The target was a bacterial DUF2846 domain-containing protein: MLKTLCKTAAVLSVALLYGCASSPSMEKMQTEVAQYSLPKAPVADKGLVYVVRPSNAGMMVRFNVFLDDKEANSEMGYNRGNQYIYFFVTPGQHVISSKAENWADTTVTVKAGEVVYLKQEVEVGVVMARNSLKVLNDVEGRYLVKDASLGTIAKESK

The starting binder was a nanobody: ELQLVESGGGLVQAGGSLTVSCAASGFTISSYFVHWSRQAPGKERELVATIDPSGSTNYADTVKGRFTISRDNAKNTLYLQMNSLKPEDTAMYYCARLGDDDAGRLYWGQGTQVTVSG

In silico complex, binder last:
């Protein structure tokens, strides 16, 4: 709703465009995900990683996701705009890498039975798209996954 | 063919205002991530302002509050309104579109020169 109002109201207004796009409140997100079940449920003896790429910005661009190293065999899948993927990991520390013009790397520590969520975002590069990767809290993660569609999973575990 | 043609650059005094335009052809501007970037002599090209298909905008810190990105979907044209111009804003201004291929290759216009004297 708020995004729609910004689109319609802000075409030539200078100051109003700055504040129109906003995220929902934590309280609203908590309400919307209270009864939401993840498309892939966690299991007791493994960690579960979701990587979500919200927004239609750069819709056809894909960012490939790698687990622990950047070798071809370590590619877990990729997301286009407004997509998510998931994969299981052994409990412990892992490096998640997202490939674009740059590599975006994030280290996570995942407990058995735990779900961790990472957000991919499009950034401007010189020749092609760049990306960034950040850890989300559980509520934000569930909210964004609920709003997205399944990307391309190459492997559900390594 | 896909084209981005910038216009409206020129010489302006510090404190003045200028609007640059980017006429797009070969694609629908509202369906893509589009942006203005600039390159000053001897410097790397830097992002100035972006607008995505949803209408969400972002600005470089150096231009926030002074510059406004907008589009006219009926004219298929992207705009950058620049107010309170400073000599540091002197640069070649480019519009660009994020590609719709897997890599997201950028398509650039030829650029329009903005020179702020003062």
């Amino acid at each position: 709703m708020l995004k729609t109002l910004c689109k319609t109201a802000a075409v030539l207004s200078v100051a109003l465009l700055y504040g129109c796009a906003s995220s929902p409140s934590m309280e609203k997100m908590q309400t919307e995900v209270a009864q939401y079940s993840l498309p892939k449920a966690p299991v007791a003896d493994k960690g579960l990683v979701y990587v979500v790429r919200p927004s239609n910005a750069g819709m056809m661009v894909r960012f490939n996701v790698f687990l622990d190293d950047k070798e071809a065999n370590s590619e877990m899948g990729y997301n286009r705009g407004n997509q998510y993927i998931y994969f299981f990991v052994t409990p412990g520390q892992h490096v998640i890498s997202s490939k674009a013009e740059n590599w975006a790397d994030t280290t996570v520590t995942v407990k058995a039975g735990e779900v961790v969520y990472l957000k991919q975002e499009v950034e401007v590069g010189v020749v092609m798209a760049r990306n960034s990767l950040k850890v989300l809290n559980d509520v934000e993660g569930r909210y964004l996954v609920k709003d997205a569609s399944l990307g391309t999973i190459a492997k559900e575990s390594k | 063919e896909l084209q981005l043609v910038e216009s409206g650059g020129g010489l302006v005094q510090a404190g003045g205002s200028l609007t640059v335009s980017c006429a797009a052809s070969g694609f629908t501007i509202s369906s893509y991530f589009v942006h203005w970037s600039r390159q000053a002599p001897g410097k790397e090209r830097e992002l100035v302002a972006t607008i995505d298909p949803s209408g969400s905008t972002n600005y470089a810190d150096t231009v926030k509050g002074r510059f406004t990105i907008s589009r006219d979907n009926a004219k298929n044209t992207l705009y950058l309104q620049m107010n309170s111009l400073k000599p540091e804003d002197t640069a070649m201004y480019y519009c660009a579109r994020l590609g719709d291929d897997d890599a997201g290759r950028l398509y650039w216009g030829q650029g329009t020169q903005v020179t702020v004297s003062g």

The site comprised two stretches of the target, the N56–R62 loop with nearby R80, and a hydrophobic segment of V122 and V124–A129. The binder's CDR3 formed backbone hydrogen bonds with both, while its F33, H35 and L47 gathered around target V124. Numbering is sequential along each chain and follows no antibody scheme. All structures and binding changes here were computed, and none was measured.

The first candidate, D52Q/D102Y, was predicted to bind worse than the starting design, which remained the baseline. Binder D52 had only grazed the target, but D102 had formed salt bridges with target R62 and R80. Tyrosine cannot supply that negative charge, a plausible reason why no reliable pose emerged.

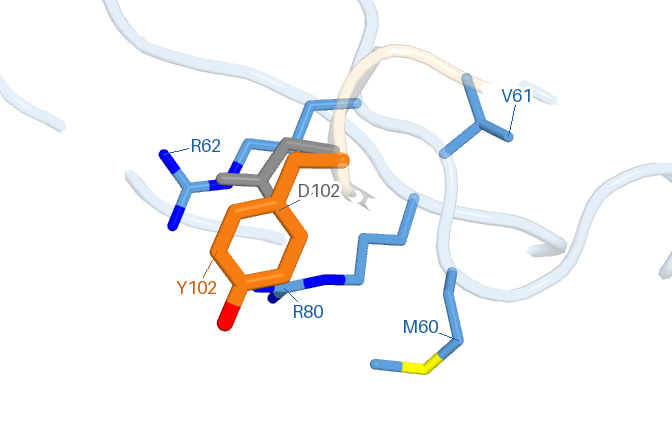
D102Y near target R62 and R80, with the old side chain gray, the new one orange and target residues blue. Each close-up shows one of several predicted models, with close polar atoms joined by dashes; the text goes by what most predictions agree on, which may be fewer bonds.

Predicted binding with S54D/A103T held about level, and the baseline was unchanged. Binder position 54 made no lasting contact as either residue. T103, like alanine, lay against target M128 and bonded to A129 through the backbone, so its added hydroxyl and methyl brought no new partner.

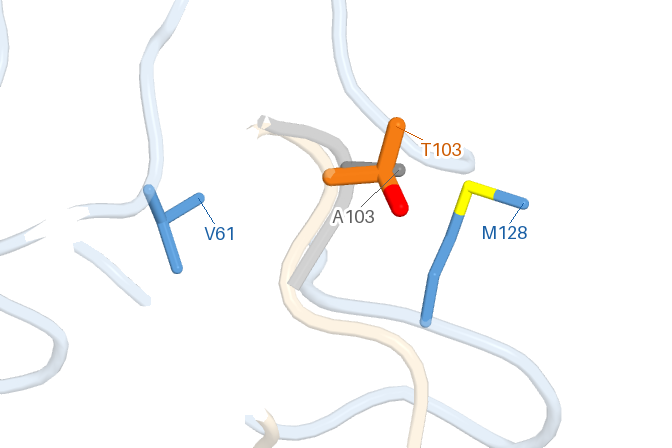
A103T beside target V61 and M128.

With D100E/R105L/L106I, modelled affinity rose, giving a new baseline. Binder D100 had rested on target M60; the longer glutamate lay along G58–M60 and hydrogen-bonded to the backbone of M59 and M60. L105 settled against target M128, which arginine had only brushed, and I106 extended the contact with target V126 and V127 across V124–M128. The pose also shifted, and binder D101 gained a backbone bond to target V61. Longer reach and a better hydrophobic match may both have helped.

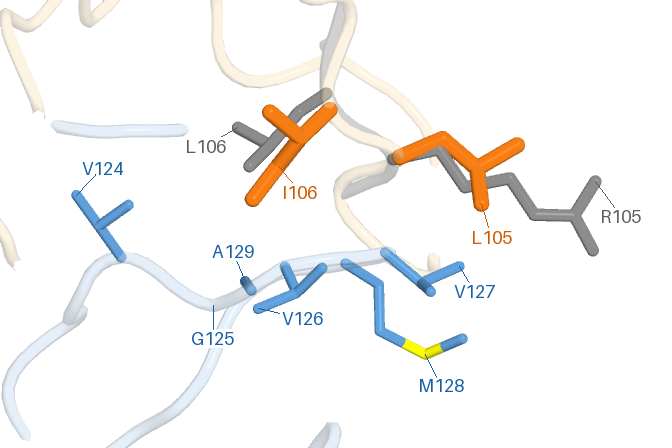
L106I and R105L along target V124–A129.

T57I/L105P/I106L was dropped, with far worse predicted binding. Binder T57 had touched target Y18, while L105 and I106 had covered the hydrophobic segment. The mutant could not be placed reliably. Proline restricts the backbone and may have disturbed the neighbouring bond from binder position 106 to target V127.

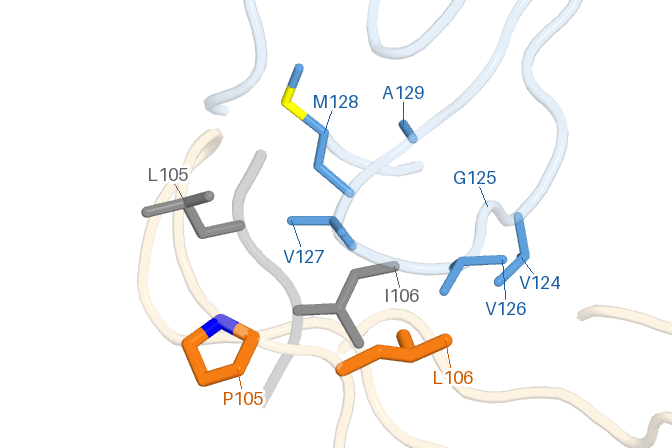
I106L and L105P along target V124–A129.

After I29F/A103L, the binder was expected to bind more tightly, and both mutations were kept. Binder position 29 had no stable target contact before or after, and L103 retained alanine's contacts with target M128 and A129. Leucine might cover the methionine more fully, but the unchanged contacts did not explain the gain.

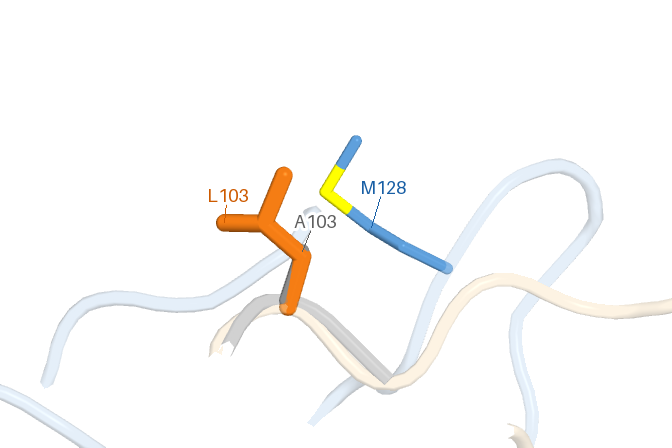
A103L beside target M128.

F33L/G55Y made the nanobody a tighter predicted binder than the baseline and was carried forward. The smaller L33 kept target A57 but gave up V124, while binder position 55 found no steady partner as glycine or tyrosine. Elsewhere, binder E100 gained a hydrogen bond to the backbone of target G58, suggesting an indirect benefit to how CDR3 sat.

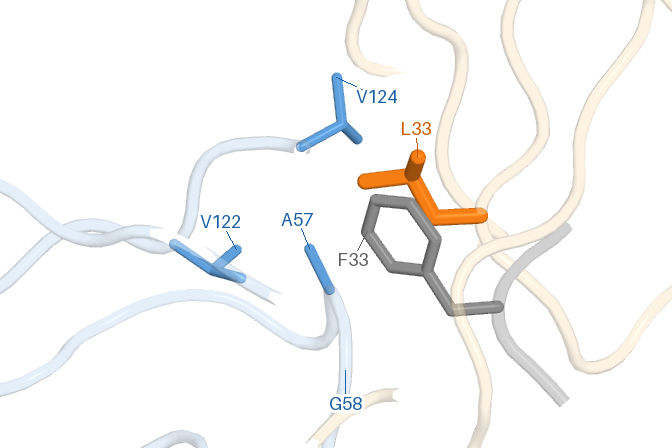
F33L near target A57 and V124.

The D102Q/G104M candidate was predicted to bind far worse, and it had no dependable pose. Glutamine removed the charge that had faced target R62 and R80. Methionine added bulk where binder G104 had approached target A129 closely enough for a backbone bond. Either change could have been responsible.

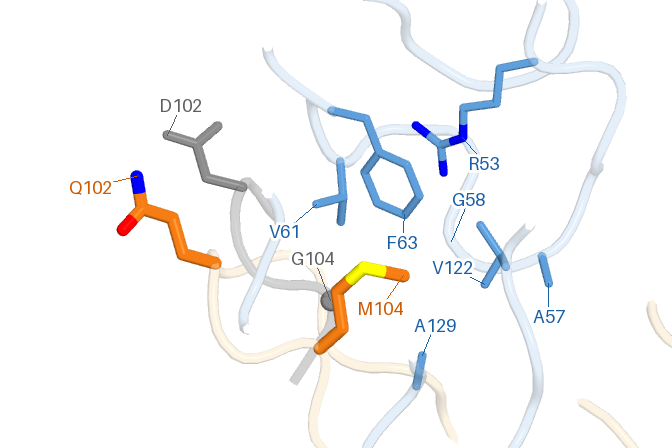
G104M and D102Q with target V61, F63 and A129.

Computed binding with L105R/I106F worsened sharply. In the baseline, binder L105 now only skimmed the target, whereas I106 lay against target V126–M128 and bonded to the V127 backbone. The new contacts were uncertain, but a rigid aromatic ring may have fitted poorly beside those paired backbones.

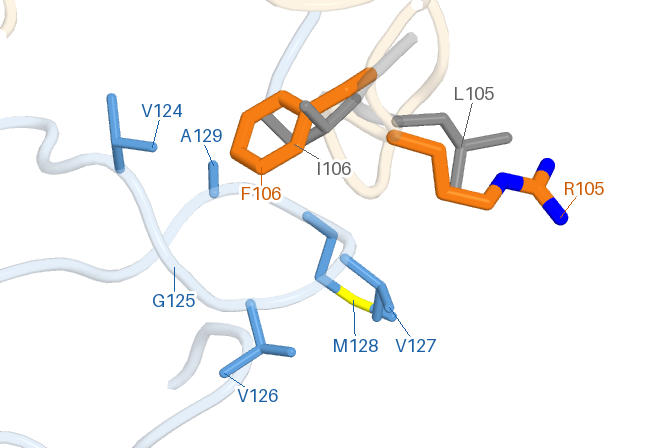
I106F and L105R along target V124–A129.

With D101N/D102L/G104Y, predicted affinity fell steeply, leaving no trustworthy pose. The original residues had made backbone bonds to target V61, R62 and A129, respectively. Such bonds still depend on the side chains fitting, and here the loss of negative charge near the target's arginines probably compounded crowding at binder position 104.

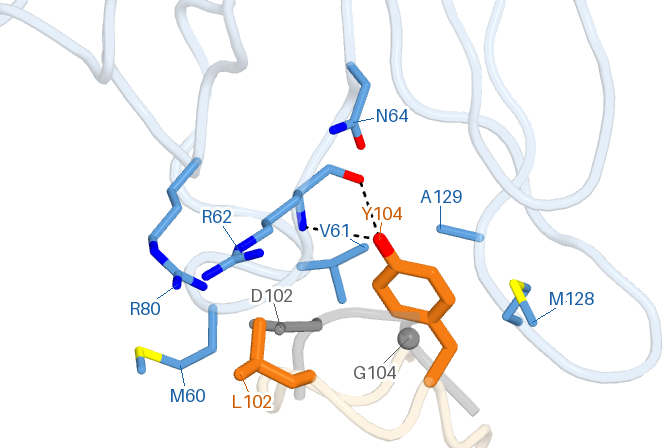
G104Y and D102L with target R62, R80 and A129.

L105R/I106L, a return to the starting residues, was set aside for weaker predicted binding. R105 stayed as marginal as leucine had been. L106 kept the backbone bond and even added target V124 and G125, but binder T50 lost its contact with target V124, and binder W108 its packing against target V126. Broader contact at one position seemed to have come at its neighbours' expense.

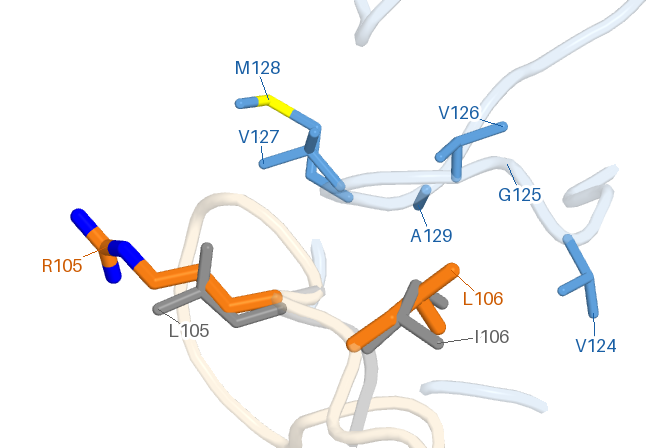
I106L and L105R along target V124–A129.

After E100D/L105R, the binder was expected to bind more loosely. The shorter aspartate still bonded to the backbone of target M59 and M60 but no longer to G58, and binder D102 stopped packing against target R62. Binder position 105 remained peripheral. The contacts pointed to lost reach at position 100, although a cost from arginine could not be excluded.

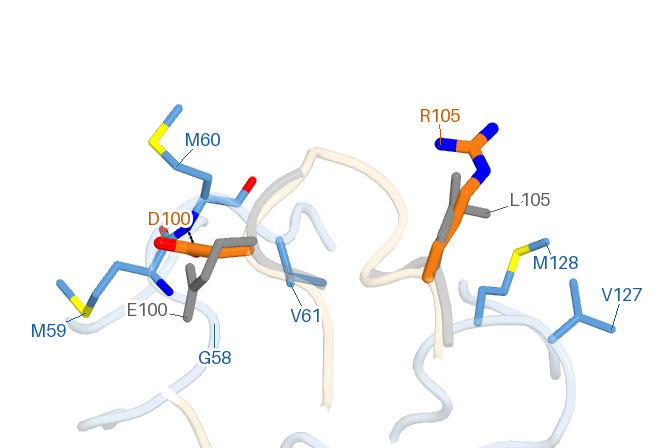
E100D and L105R with target G58–V61, V127 and M128.

H35W/G99W/D102Y made a far looser predicted binder, with no clear placement on the target. Binder H35 had leaned on target V124, and G99 had grazed target V61. Tryptophan may have been too large at either position, and D102Y again removed the acid that paired with the target's arginines.

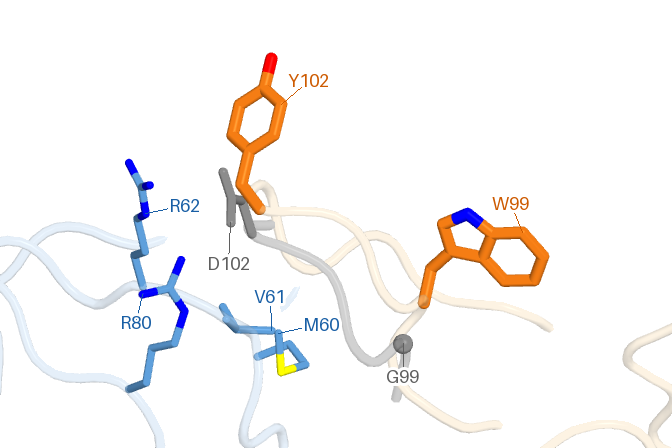
D102Y and G99W near target M60–R62 and R80.

The L33F/E100D candidate bound far worse in the prediction. F33 regained target V124, while D100 lost both packing and hydrogen bonding to target G58. E100D had cost less when paired with L105R, which suggested that phenylalanine at binder position 33 was a burden in this background despite its extra contact.

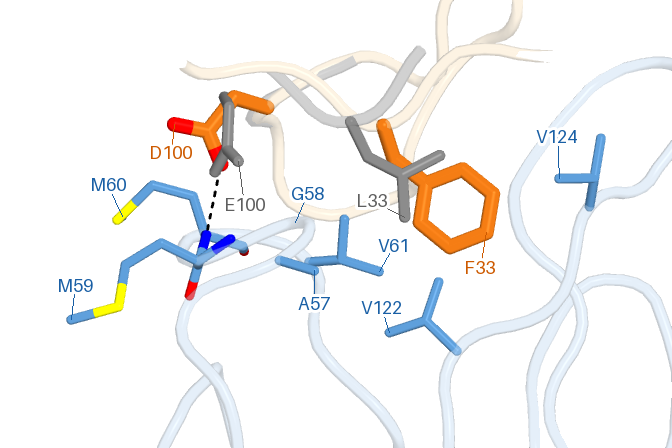
E100D and L33F with target A57–V61 and V124.

Modelled binding with E100D/G104Q worsened greatly. The mutations shortened the acid that had reached target G58–M60 and replaced the glycine bonded to target A129. The other E100D candidates had kept a credible pose and this one did not, casting suspicion on the new side chain at binder position 104.

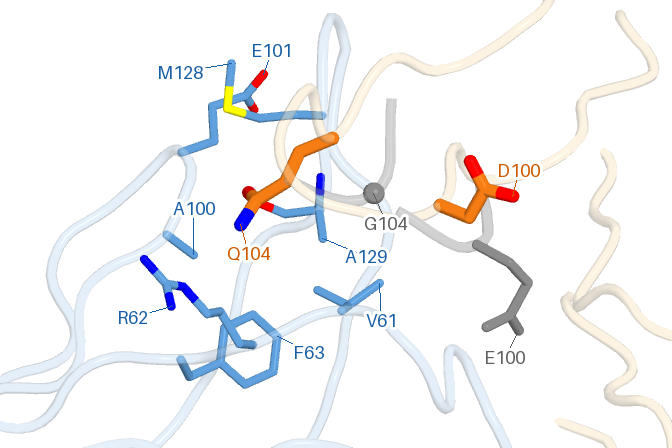
G104Q and E100D, overlaid on the baseline pose, near target V61, M128 and A129.

With Y55G/G104R, predicted affinity fell far below the baseline, and the pose was again unresolved. Binder Y55 had lacked a stable contact, so the likelier cause was arginine crowding the backbone bond to target A129. Hydrophobic, aromatic, polar and charged replacements for G104 had all fared badly, consistent with a lack of room, though none was tested alone.

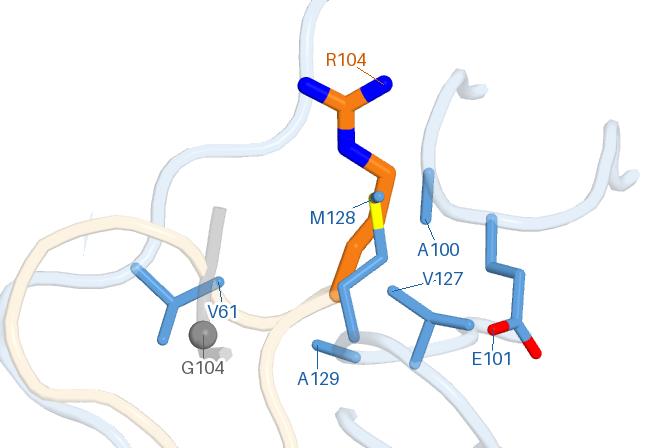
G104R, overlaid on the baseline pose, near target V61 and V127–A129.

Y55V/E100K was discarded, its predicted binding far weaker. Binder position 55 still had no regular partner. K100 lost glutamate's bonds to target G58–M60 and merely brushed M60, probably because lysine cannot accept hydrogen bonds from backbone NH groups as a carboxylate can. Binder I106 picked up target V124 and G125, while binder T50 lost V124.

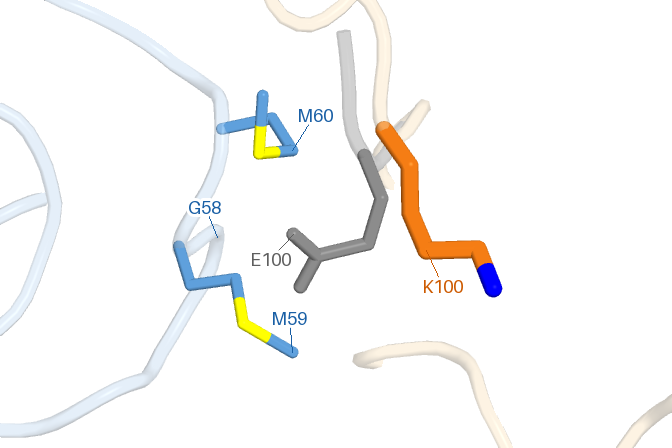
E100K beside target G58–M60.

T50F/E100W/I106W made the nanobody a much looser predicted binder than the baseline. The original residues had met target V124, G58–M60 and V126–M128, respectively. No convincing pose remained; the large rings presumably overfilled these places, and tryptophan also removed the carboxylate at binder position 100.

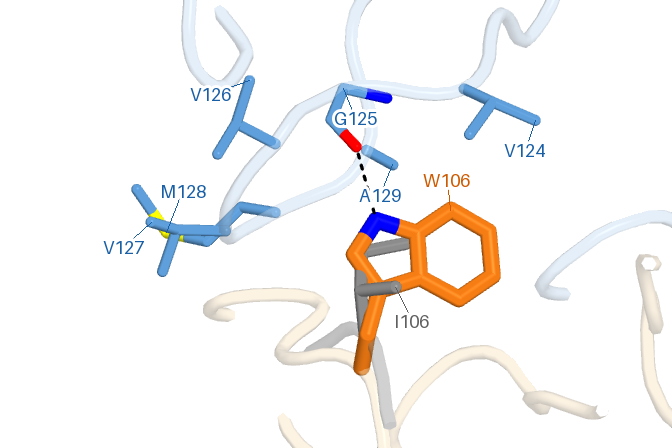
I106W along target V124–A129.

The best design overall carried I29F/F33L/G55Y/D100E/A103L/R105L/L106I and was predicted to bind far better than the start, with a confidently modelled interface. Its sequence was: ELQLVESGGGLVQAGGSLTVSCAASGFTFSSYLVHWSRQAPGKERELVATIDPSYSTNYADTVKGRFTISRDNAKNTLYLQMNSLKPEDTAMYYCARLGEDDLGLIYWGQGTQVTVSG

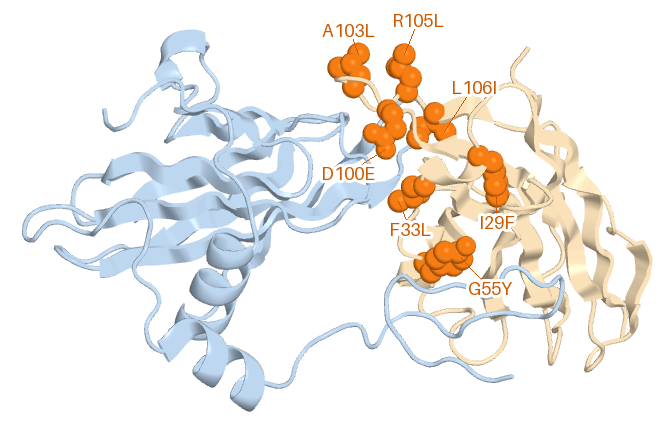
The final complex, with the target pale blue, the binder pale orange and the mutated side chains as orange spheres.

The predictions favored a CDR3 whose backbone paired with both stretches of the target, through binder positions 101–104 and 106. Facing the N56–R62 loop, they favored acids: binder E100, long enough to bond to the backbone of target G58–M60, and D102, opposite target R62 and R80. Facing the hydrophobic segment, they favored glycine at binder position 104 amid aliphatic L103, L105 and I106. Binder L33 on target A57, binder H35, L47 and T50 around target V124, and binder W108 on target V126 supported this core.

Because mutations always came in groups, each single-position preference remained an inference. On that evidence, the changes to avoid in the binder were a shorter or positive residue at 100, loss of the charge at 102, a bulky side chain at 104, proline or a return to arginine at 105, and aromatic rings at 106.